# Pairing a minibinder with a greasy, basic strand

A protein surface that mixes exposed leucines with lysine and arginine poses a layered chemical problem. A binder has to cover the hydrocarbon, leave the charges paired or solvated, and replace any backbone hydrogen bonds to water that it displaces. The site here, on a FlgD/Vpr Ig-like domain-containing protein from a Gemmatimonadota bacterium, presented that mixture along its C-terminal strand. All structures and binding effects below were computed, so experiments might tell a different story.

Target sequence: MHANAPNPFNAETIISFDLPDAGEARLAVFNLAGQQVAQLIDRPLDAGHHTYRWNARTDDGRPLATGVYLYRLEALGMIRSGKRLLLR

Starting binder sequence: DDREELIKEFLKEFEKVLKKAKKSGYSKDTAFLLAAKAFIPIFRKAKKKGLNPREVAKELQKLFKKFLGDDEDFEVDLVDD

Predicted starting complex, target first:
Amino acid sequence: MHANAPNPFNAETIISFDLPDAGEARLAVFNLAGQQVAQLIDRPLDAGHHTYRWNARTDDGRPLATGVYLYRLEALGMIRSGKRLLLR
Amino acid sequence: DDREELIKEFLKEFEKVLKKAKKSGYSKDTAFLLAAKAFIPIFRKAKKKGLNPREVAKELQKLFKKFLGDDEDFEVDLVDD
């Protein structure tokens, strides 16, 4: 039963990644026009597995519309990107 | 059961979009974008007809994995607020 969760279909998603070493990490989300709509992480992180809960909102707190967004992780001199289909 | 079967039937046309994208030799990036663009109106219709959006999104994610591969760079997020 999902009764104890505030809303099981709520505005949360999980972004996971592994860092082989400690270092500065930046995780940001962009729309397809290339505009940054959110900066989720901008701090040093330890080596290991990291899980970040994304609330699908801009930095101003506005909910993001249904659409495709690009996440971009910059860490350890490397860039990893991917696409997410946000369904609202 | 019956709800799950209805969702699979509703997504049958979407599966055709994925098959066509794979057959056309599009990159995974392009195939994902084309499929996502096609899926959005299908998702809205499914919600209007009372289908469970979590189950619809789960079935979509299975279809993406089936046709585009198990690639963590392409994810589907359901946001319900």

In the starting model, a short strand of the 81-residue binder paired with the target backbone at Lys83, Leu85 and Leu87, while the binder's second helix covered those side chains. Each variant was made from the working design, meaning the best sequence so far. All mutations were in the binder.

## The paired strand and its flanking loops

The first variant was F43L/D73S/F74L/D77P. On the target, Leu87 had supported binder Phe43, and Lys83 had grazed binder Phe74. Binder Asp73 and Asp77 had formed salt bridges with target Arg80 and Arg84, respectively, as well as backbone hydrogen bonds. The variant ranked far worse and yielded no reliable pose. Proline lacks an amide hydrogen and may have broken the strand pairing, though its effect was not isolated.

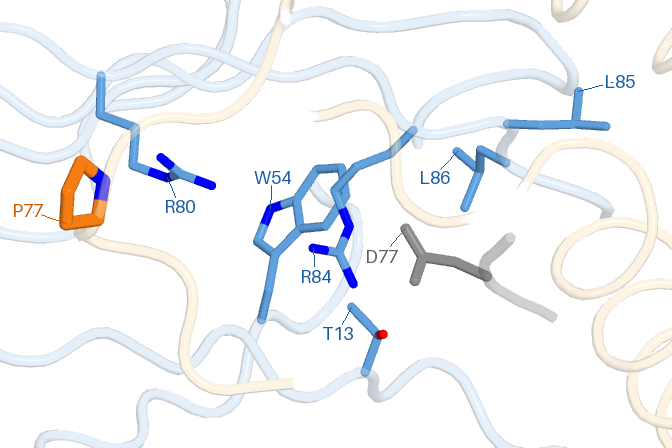
D77P laid onto the earlier design's pose, with the old side chain gray, the new one orange, and target residues including Thr13, Arg84 and Leu85 blue. Dashes in these pictures mark polar contacts in a single prediction; some don't hold up in repeat predictions, and the text doesn't count them.

F32Q/D73Y/D77Y/D80S replaced the same aspartates, along with binder Phe32, which had covered target Lys83 through Leu85, and binder Asp80, which had rested on target Phe9. This set was predicted to impair binding. Its placement was uncertain, but removing acids beside a basic strand could have cost electrostatic attraction.

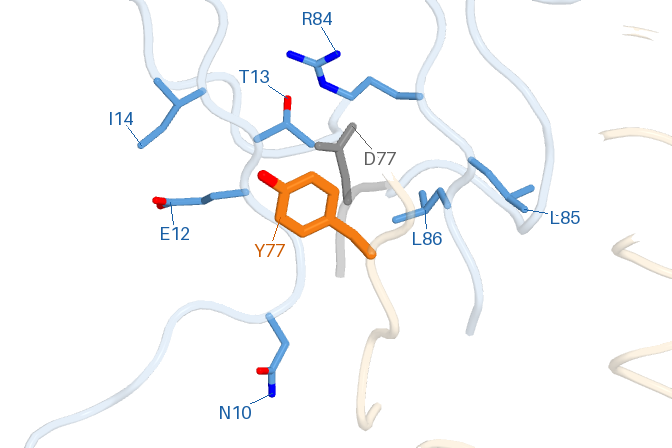
D77Y near target Glu12, Thr13, Arg84 and Leu86.

Before A36S/F43H/R54K/E72K, the original side chains had contacted target Leu85, Leu87, Phe9 and Arg80, in that order, the last through a salt bridge. The variant underperformed in silico, and its contacts could not be assigned. Polar groups facing leucines and a charge reversal facing arginine were both plausible liabilities.

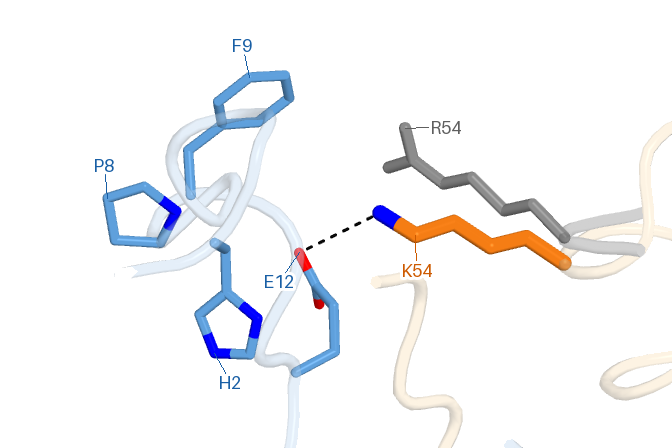
R54K with target Pro8, Phe9 and Glu12.

R54Q/E72V/V76A/V79L revisited the partners of target Phe9 and Arg80. It also changed binder Val76, which had touched target Leu87, and binder Val79, which had nestled among target Ala11, Ala56, Leu86 and Arg88. The combination was predicted to be very harmful. With no dependable structure, a lost salt bridge or disturbed packing remained conjecture.

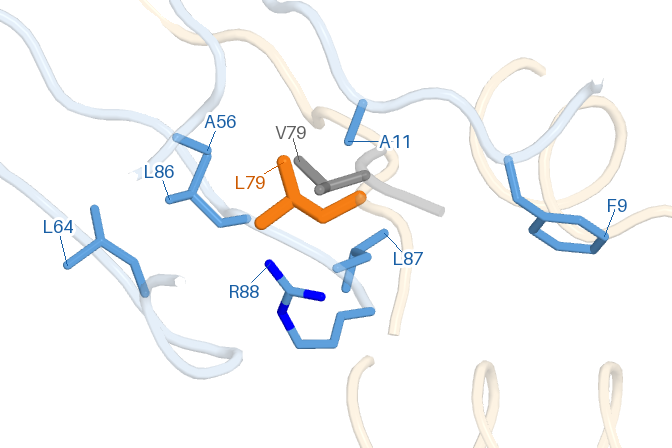
V79L among target Ala11, Ala56, Leu86 and Arg88.

Next came F43M/D73Y/V76W/V79I. Binder Phe43 and both valines had contacted target Leu87, while binder Asp73 had hydrogen-bonded to target Tyr71 besides pairing with target Arg80. The variant ranked worse and had no well-defined binding mode. Even if isoleucine was a mild replacement, it arrived with a bulky tryptophan and a lost carboxylate, either of which might have accounted for the decline.

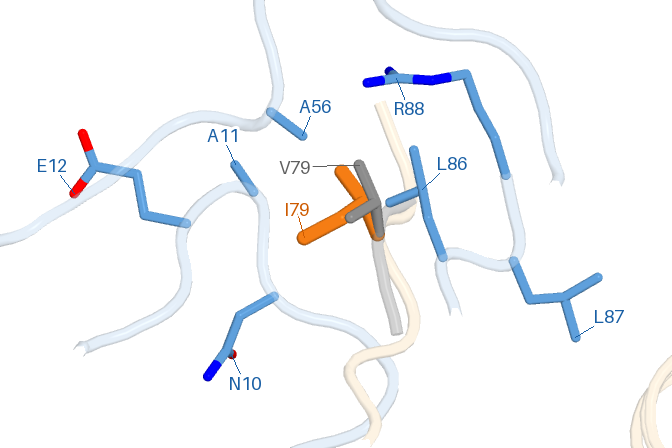
V79I beside target Ala11, Ala56, Leu87 and Arg88.

## The helix face over the leucines

In L33A/A36F/E72Q/D81G, one helix side chain shrank and another grew. Binder Leu33 had lain against target Leu32, Val68 and Lys83, and binder Ala36 against target Leu85; both acids had paired with target arginines. A large predicted impairment of binding followed, without a trustworthy pose. The helix may have acquired a gap and a bump just as the loops lost their salt bridges.

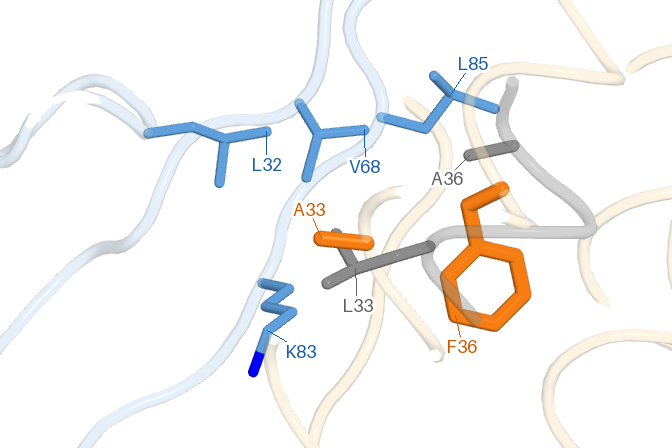
L33A/A36F facing target Leu32, Val68, Lys83 and Leu85.

L33H/F43M/A57L/D77K altered the helix contacts to target Val68 and Leu87, binder Ala57 at the fringe of that leucine, and the salt bridge to target Arg84. It was predicted to be harmful. The model did not settle on an arrangement, although repulsion between the new lysine and that arginine was one reasonable explanation.

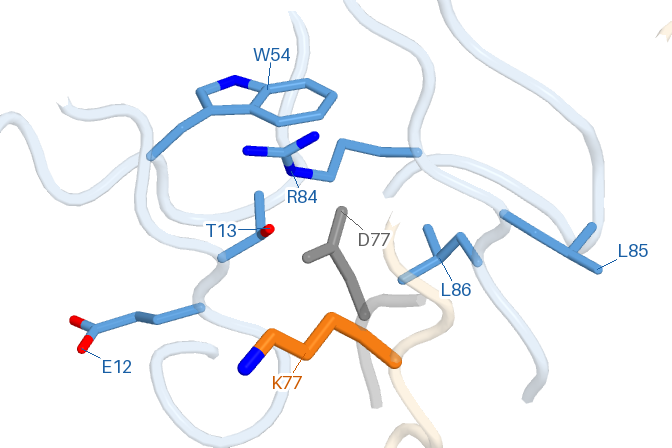
D77K near target Glu12, Thr13 and Arg84.

F32W/A36I/D73K/F74E enlarged two binder residues that had covered target Leu85. It also replaced the acid paired with target Arg80 and the ring that had brushed target Lys83. In silico it underperformed badly, leaving no credible contacts to inspect. Extra bulk could have lifted the helix, and the charge reversal could have compounded the problem.

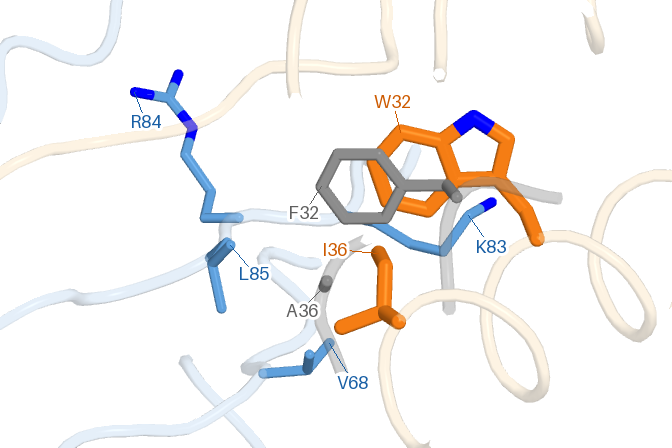
F32W/A36I over target Val68, Lys83, Arg84 and Leu85.

F32E/I40M/K47Q/E72D reached further along the helix. Binder Ile40 had touched target Thr66 and shared target Leu85 with binder Phe32. Binder Lys47 had hydrogen-bonded to the backbone of target Arg88, and binder Glu72 had paired with target Arg80. The result ranked worse. Its geometry was unresolved, but putting a carboxylate where a ring had covered leucine probably carried a desolvation cost.

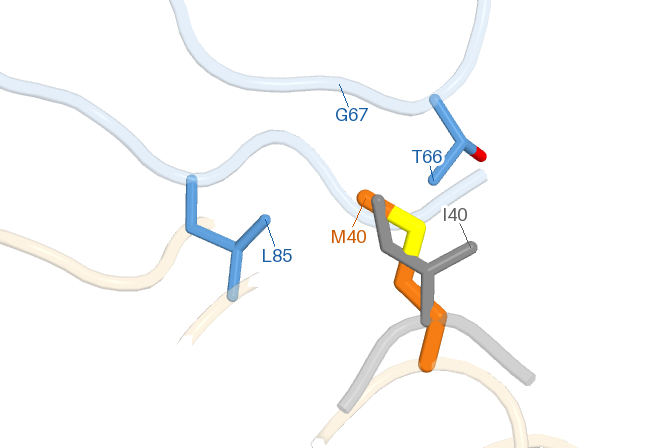
I40M beside target Thr66, Gly67 and Leu85.

With A36W/I40Y/F74E/D80M, aromatic rings replaced two aliphatic partners of target Leu85; the other old residues had grazed target Lys83 and contacted target Phe9. These mutations were predicted to impair binding severely. No convincing complex emerged, so crowding between helix and target was only an inference from side-chain size.

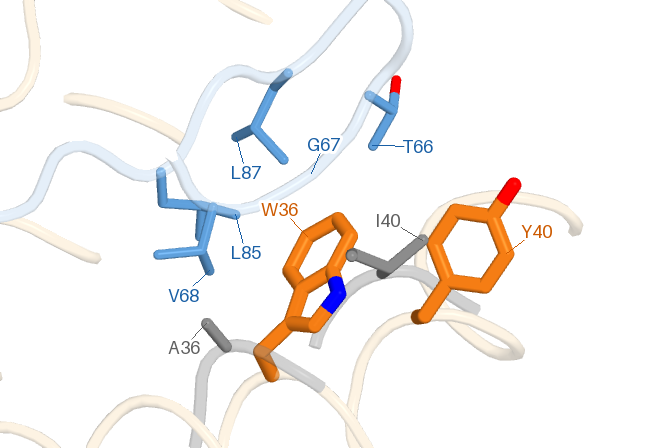
A36W/I40Y overlaid on the earlier design's pose, with target Thr66, Val68, Leu85 and Leu87.

F43E/R54W/D73Y/F74E changed the binder's contacts with target Leu87, Phe9 and Arg80, plus its glancing contact with target Lys83. It ranked far worse and could not be placed reliably. Exchanging phenylalanines for glutamates may have damaged both the interface and the binder's own packing. The starting sequence remained the working design.

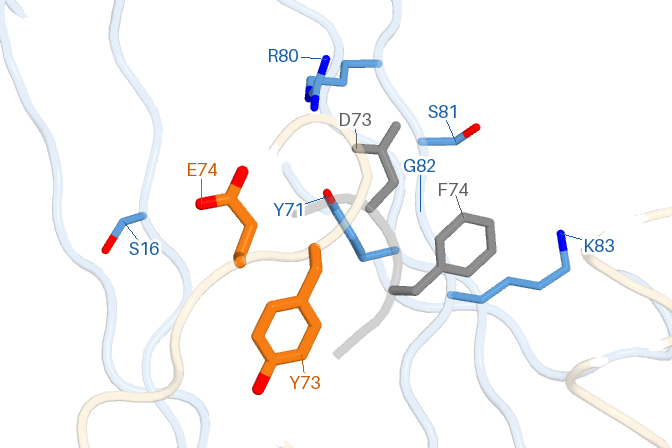
D73Y/F74E superimposed on the earlier design's pose, near target Tyr71, Arg80 and Lys83.

## Strand side chains and the third helix

K65Q/E75Q/V76A/D77T changed three consecutive strand residues and binder Lys65, which had no lasting target contact. Binder Glu75 and Asp77 had both paired with the target backbone and leaned on target Arg84, the aspartate forming a salt bridge. Binder Val76 had touched target Leu87. This variant outperformed the starting sequence in silico and became the working design.

Both positions kept their backbone pairing. Binder Gln75 added a hydrogen bond to the backbone of target Ile14, binder Thr77 lay against target Ala11 and Glu12, and binder Ala76 only skimmed target Leu85. Elsewhere, target Lys83 gained packing from binder Leu68 and a salt bridge from binder Glu72, while target Leu85 lost packing from binder Phe32 and Ala36. Threonine's preference for strands and the new hydrogen bond may have outweighed the salt bridge lost at position 77, but no mutation could be credited alone.

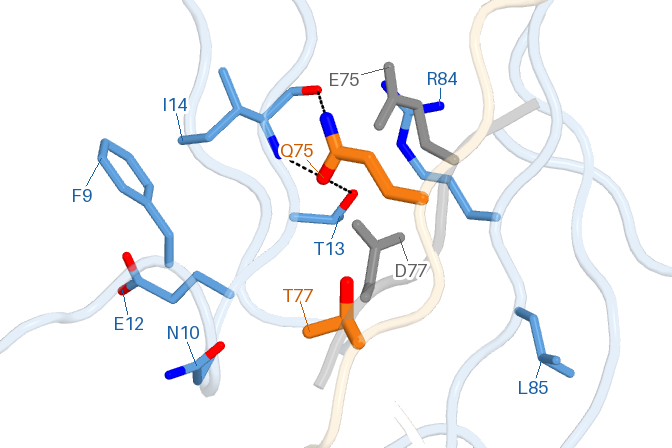
E75Q/D77T with target Glu12, Thr13, Ile14 and Arg84.

Of the residues changed in D1S/V56L/K58E/D80N, only binder Asp80 had a contact, by then a faint one with target Arg88. The set was predicted to be helpful and was carried forward as the working design. Binder Asn80 just brushed target Phe9, the other new residues made no persistent contact, and binder Val79 lost its packing against target Ala56. These contacts did not explain the gain.

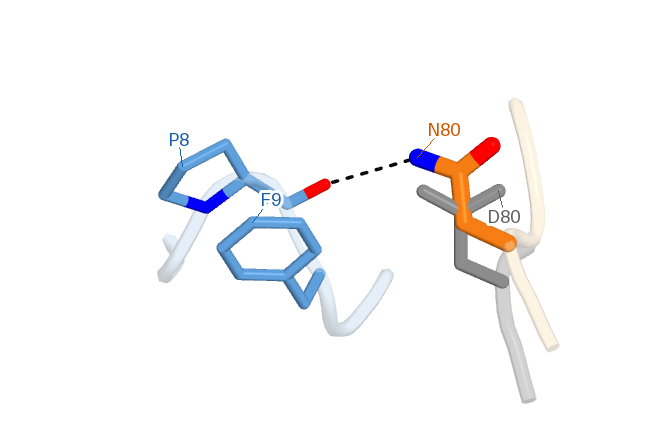
D80N near target Pro8 and Phe9.

F32W/Q75L/T77H/V79W followed. In the working design, binder Phe32 had covered target Val68 and Lys83, while the other three residues had paired with the target strand and contacted target Ile14, Thr13 and Arg88, respectively. The variant was predicted to be strongly harmful, and its pose was indeterminate. Leucine cannot make glutamine's side-chain hydrogen bond, and the larger rings may have hindered strand pairing.

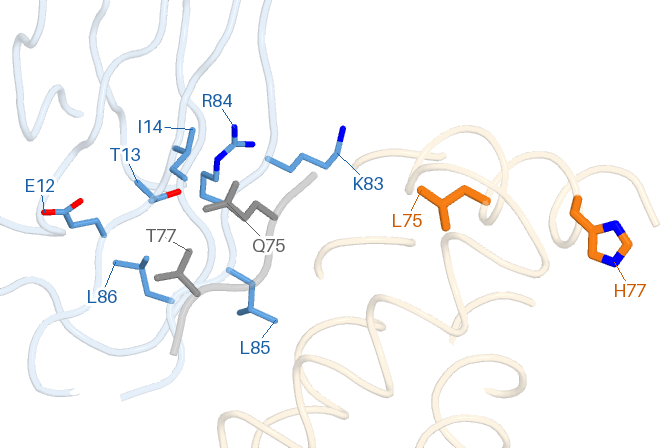
Q75L/T77H laid onto the earlier design's pose, beside target Thr13, Ile14 and Arg84.

## The acidic loop and neighboring helices

K19D/E59L/L63R/E72V combined three helix positions lacking stable target contacts with binder Glu72, which had formed a salt bridge with target Lys83. It ranked worse than the working design. Binder Val72 scarcely reached that lysine, and the other new residues stayed out of steady contact, although binder Ala76 gained packing against target Leu85. Losing the charge pair was a likely cause, but effects on the binder's fold could not be excluded.

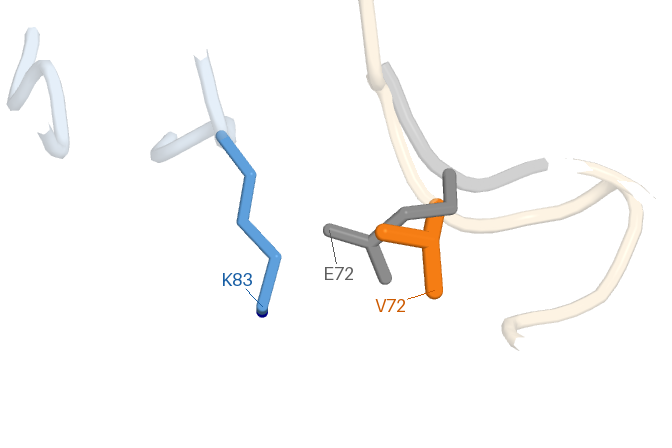
E72V beside target Lys83.

Before A36M/F43M/R54A/D73E, binder Ala36 had lightly touched target Val68 and Leu85, binder Phe43 had covered target Leu87, and binder Arg54 no longer had a regular partner. Binder Asp73 had engaged target Tyr71, Arg80, Lys83 and Arg84. The variant underperformed by a wide margin in silico, with no reliable geometry. Glutamate kept the charge but may have overreached that polar network, and the methionines may have fitted the helix face poorly.

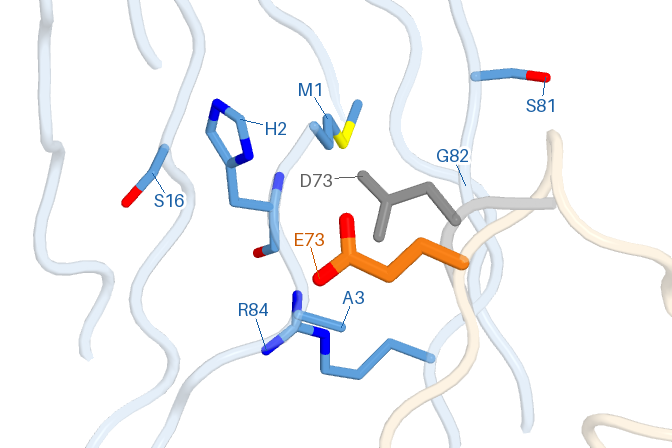
D73E with target Ser16, Ser81, Gly82 and Arg84.

F32Y/A36R/F43Y/V79L altered the rings that had covered target Val68 and Leu87, the alanine near target Leu85, and the valine against target Arg88. Predicted binding was greatly impaired, and the new contacts were uncertain. A long, charged arginine and added hydroxyls were probably difficult to accommodate against this nonpolar patch.

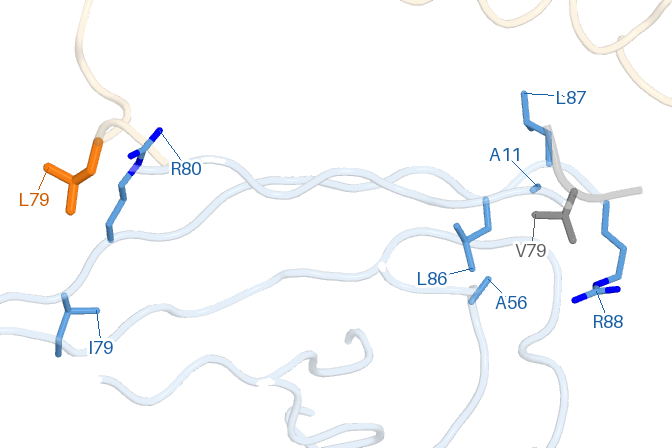
V79L overlaid on the earlier design's pose, among target Ala11, Ala56, Leu86 and Arg88.

## The interface as a whole

The best design carried D1S/V56L/K58E/K65Q/E75Q/V76A/D77T/D80N. It ranked far better than the starting sequence, and its interface was predicted with confidence.

Final binder sequence: SDREELIKEFLKEFEKVLKKAKKSGYSKDTAFLLAAKAFIPIFRKAKKKGLNPRELAEELQKLFQKFLGDDEDFQATLVND

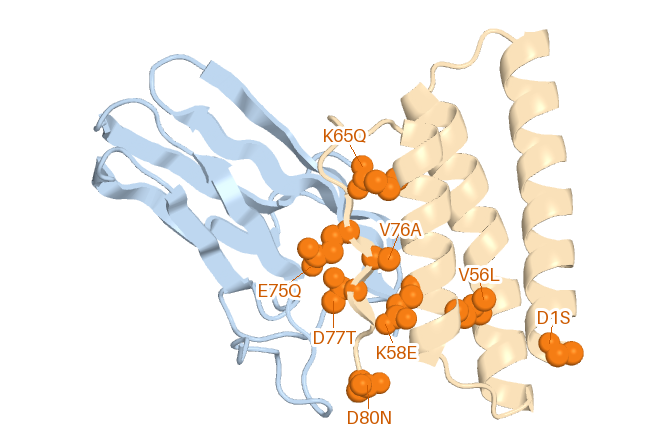
The final complex, with the target pale blue, the binder pale orange, and side chains that differ from the start as orange spheres.

The predictions favored a binder that paired its backbone with target Lys83, Leu85 and Leu87 through positions 73, 75, 77 and 79. Neutral, polar Gln75 and Thr77 suited the middle of this binder segment, followed by the compact Val79. Acids belonged around it: binder Asp29 and Glu72 met target Lys83, binder Asp73 met target Arg80 and Arg84, and binder Asp81 met target Arg88.

They also favored fitted hydrophobic cover. Binder Phe32, Leu33 and Ile40 covered the patch around target Val68 and Thr66; binder Leu60 and Phe74 covered target Leu85; and binder Phe39, Phe43 and Leu78 surrounded target Leu87. Because mutations always came in groups, rules for single positions remained tentative. On balance, the predictions favored keeping binder position 36 small and the loop acids at 72 and 73 intact, while avoiding proline or bulky replacements in the paired strand and charges on the hydrophobic face.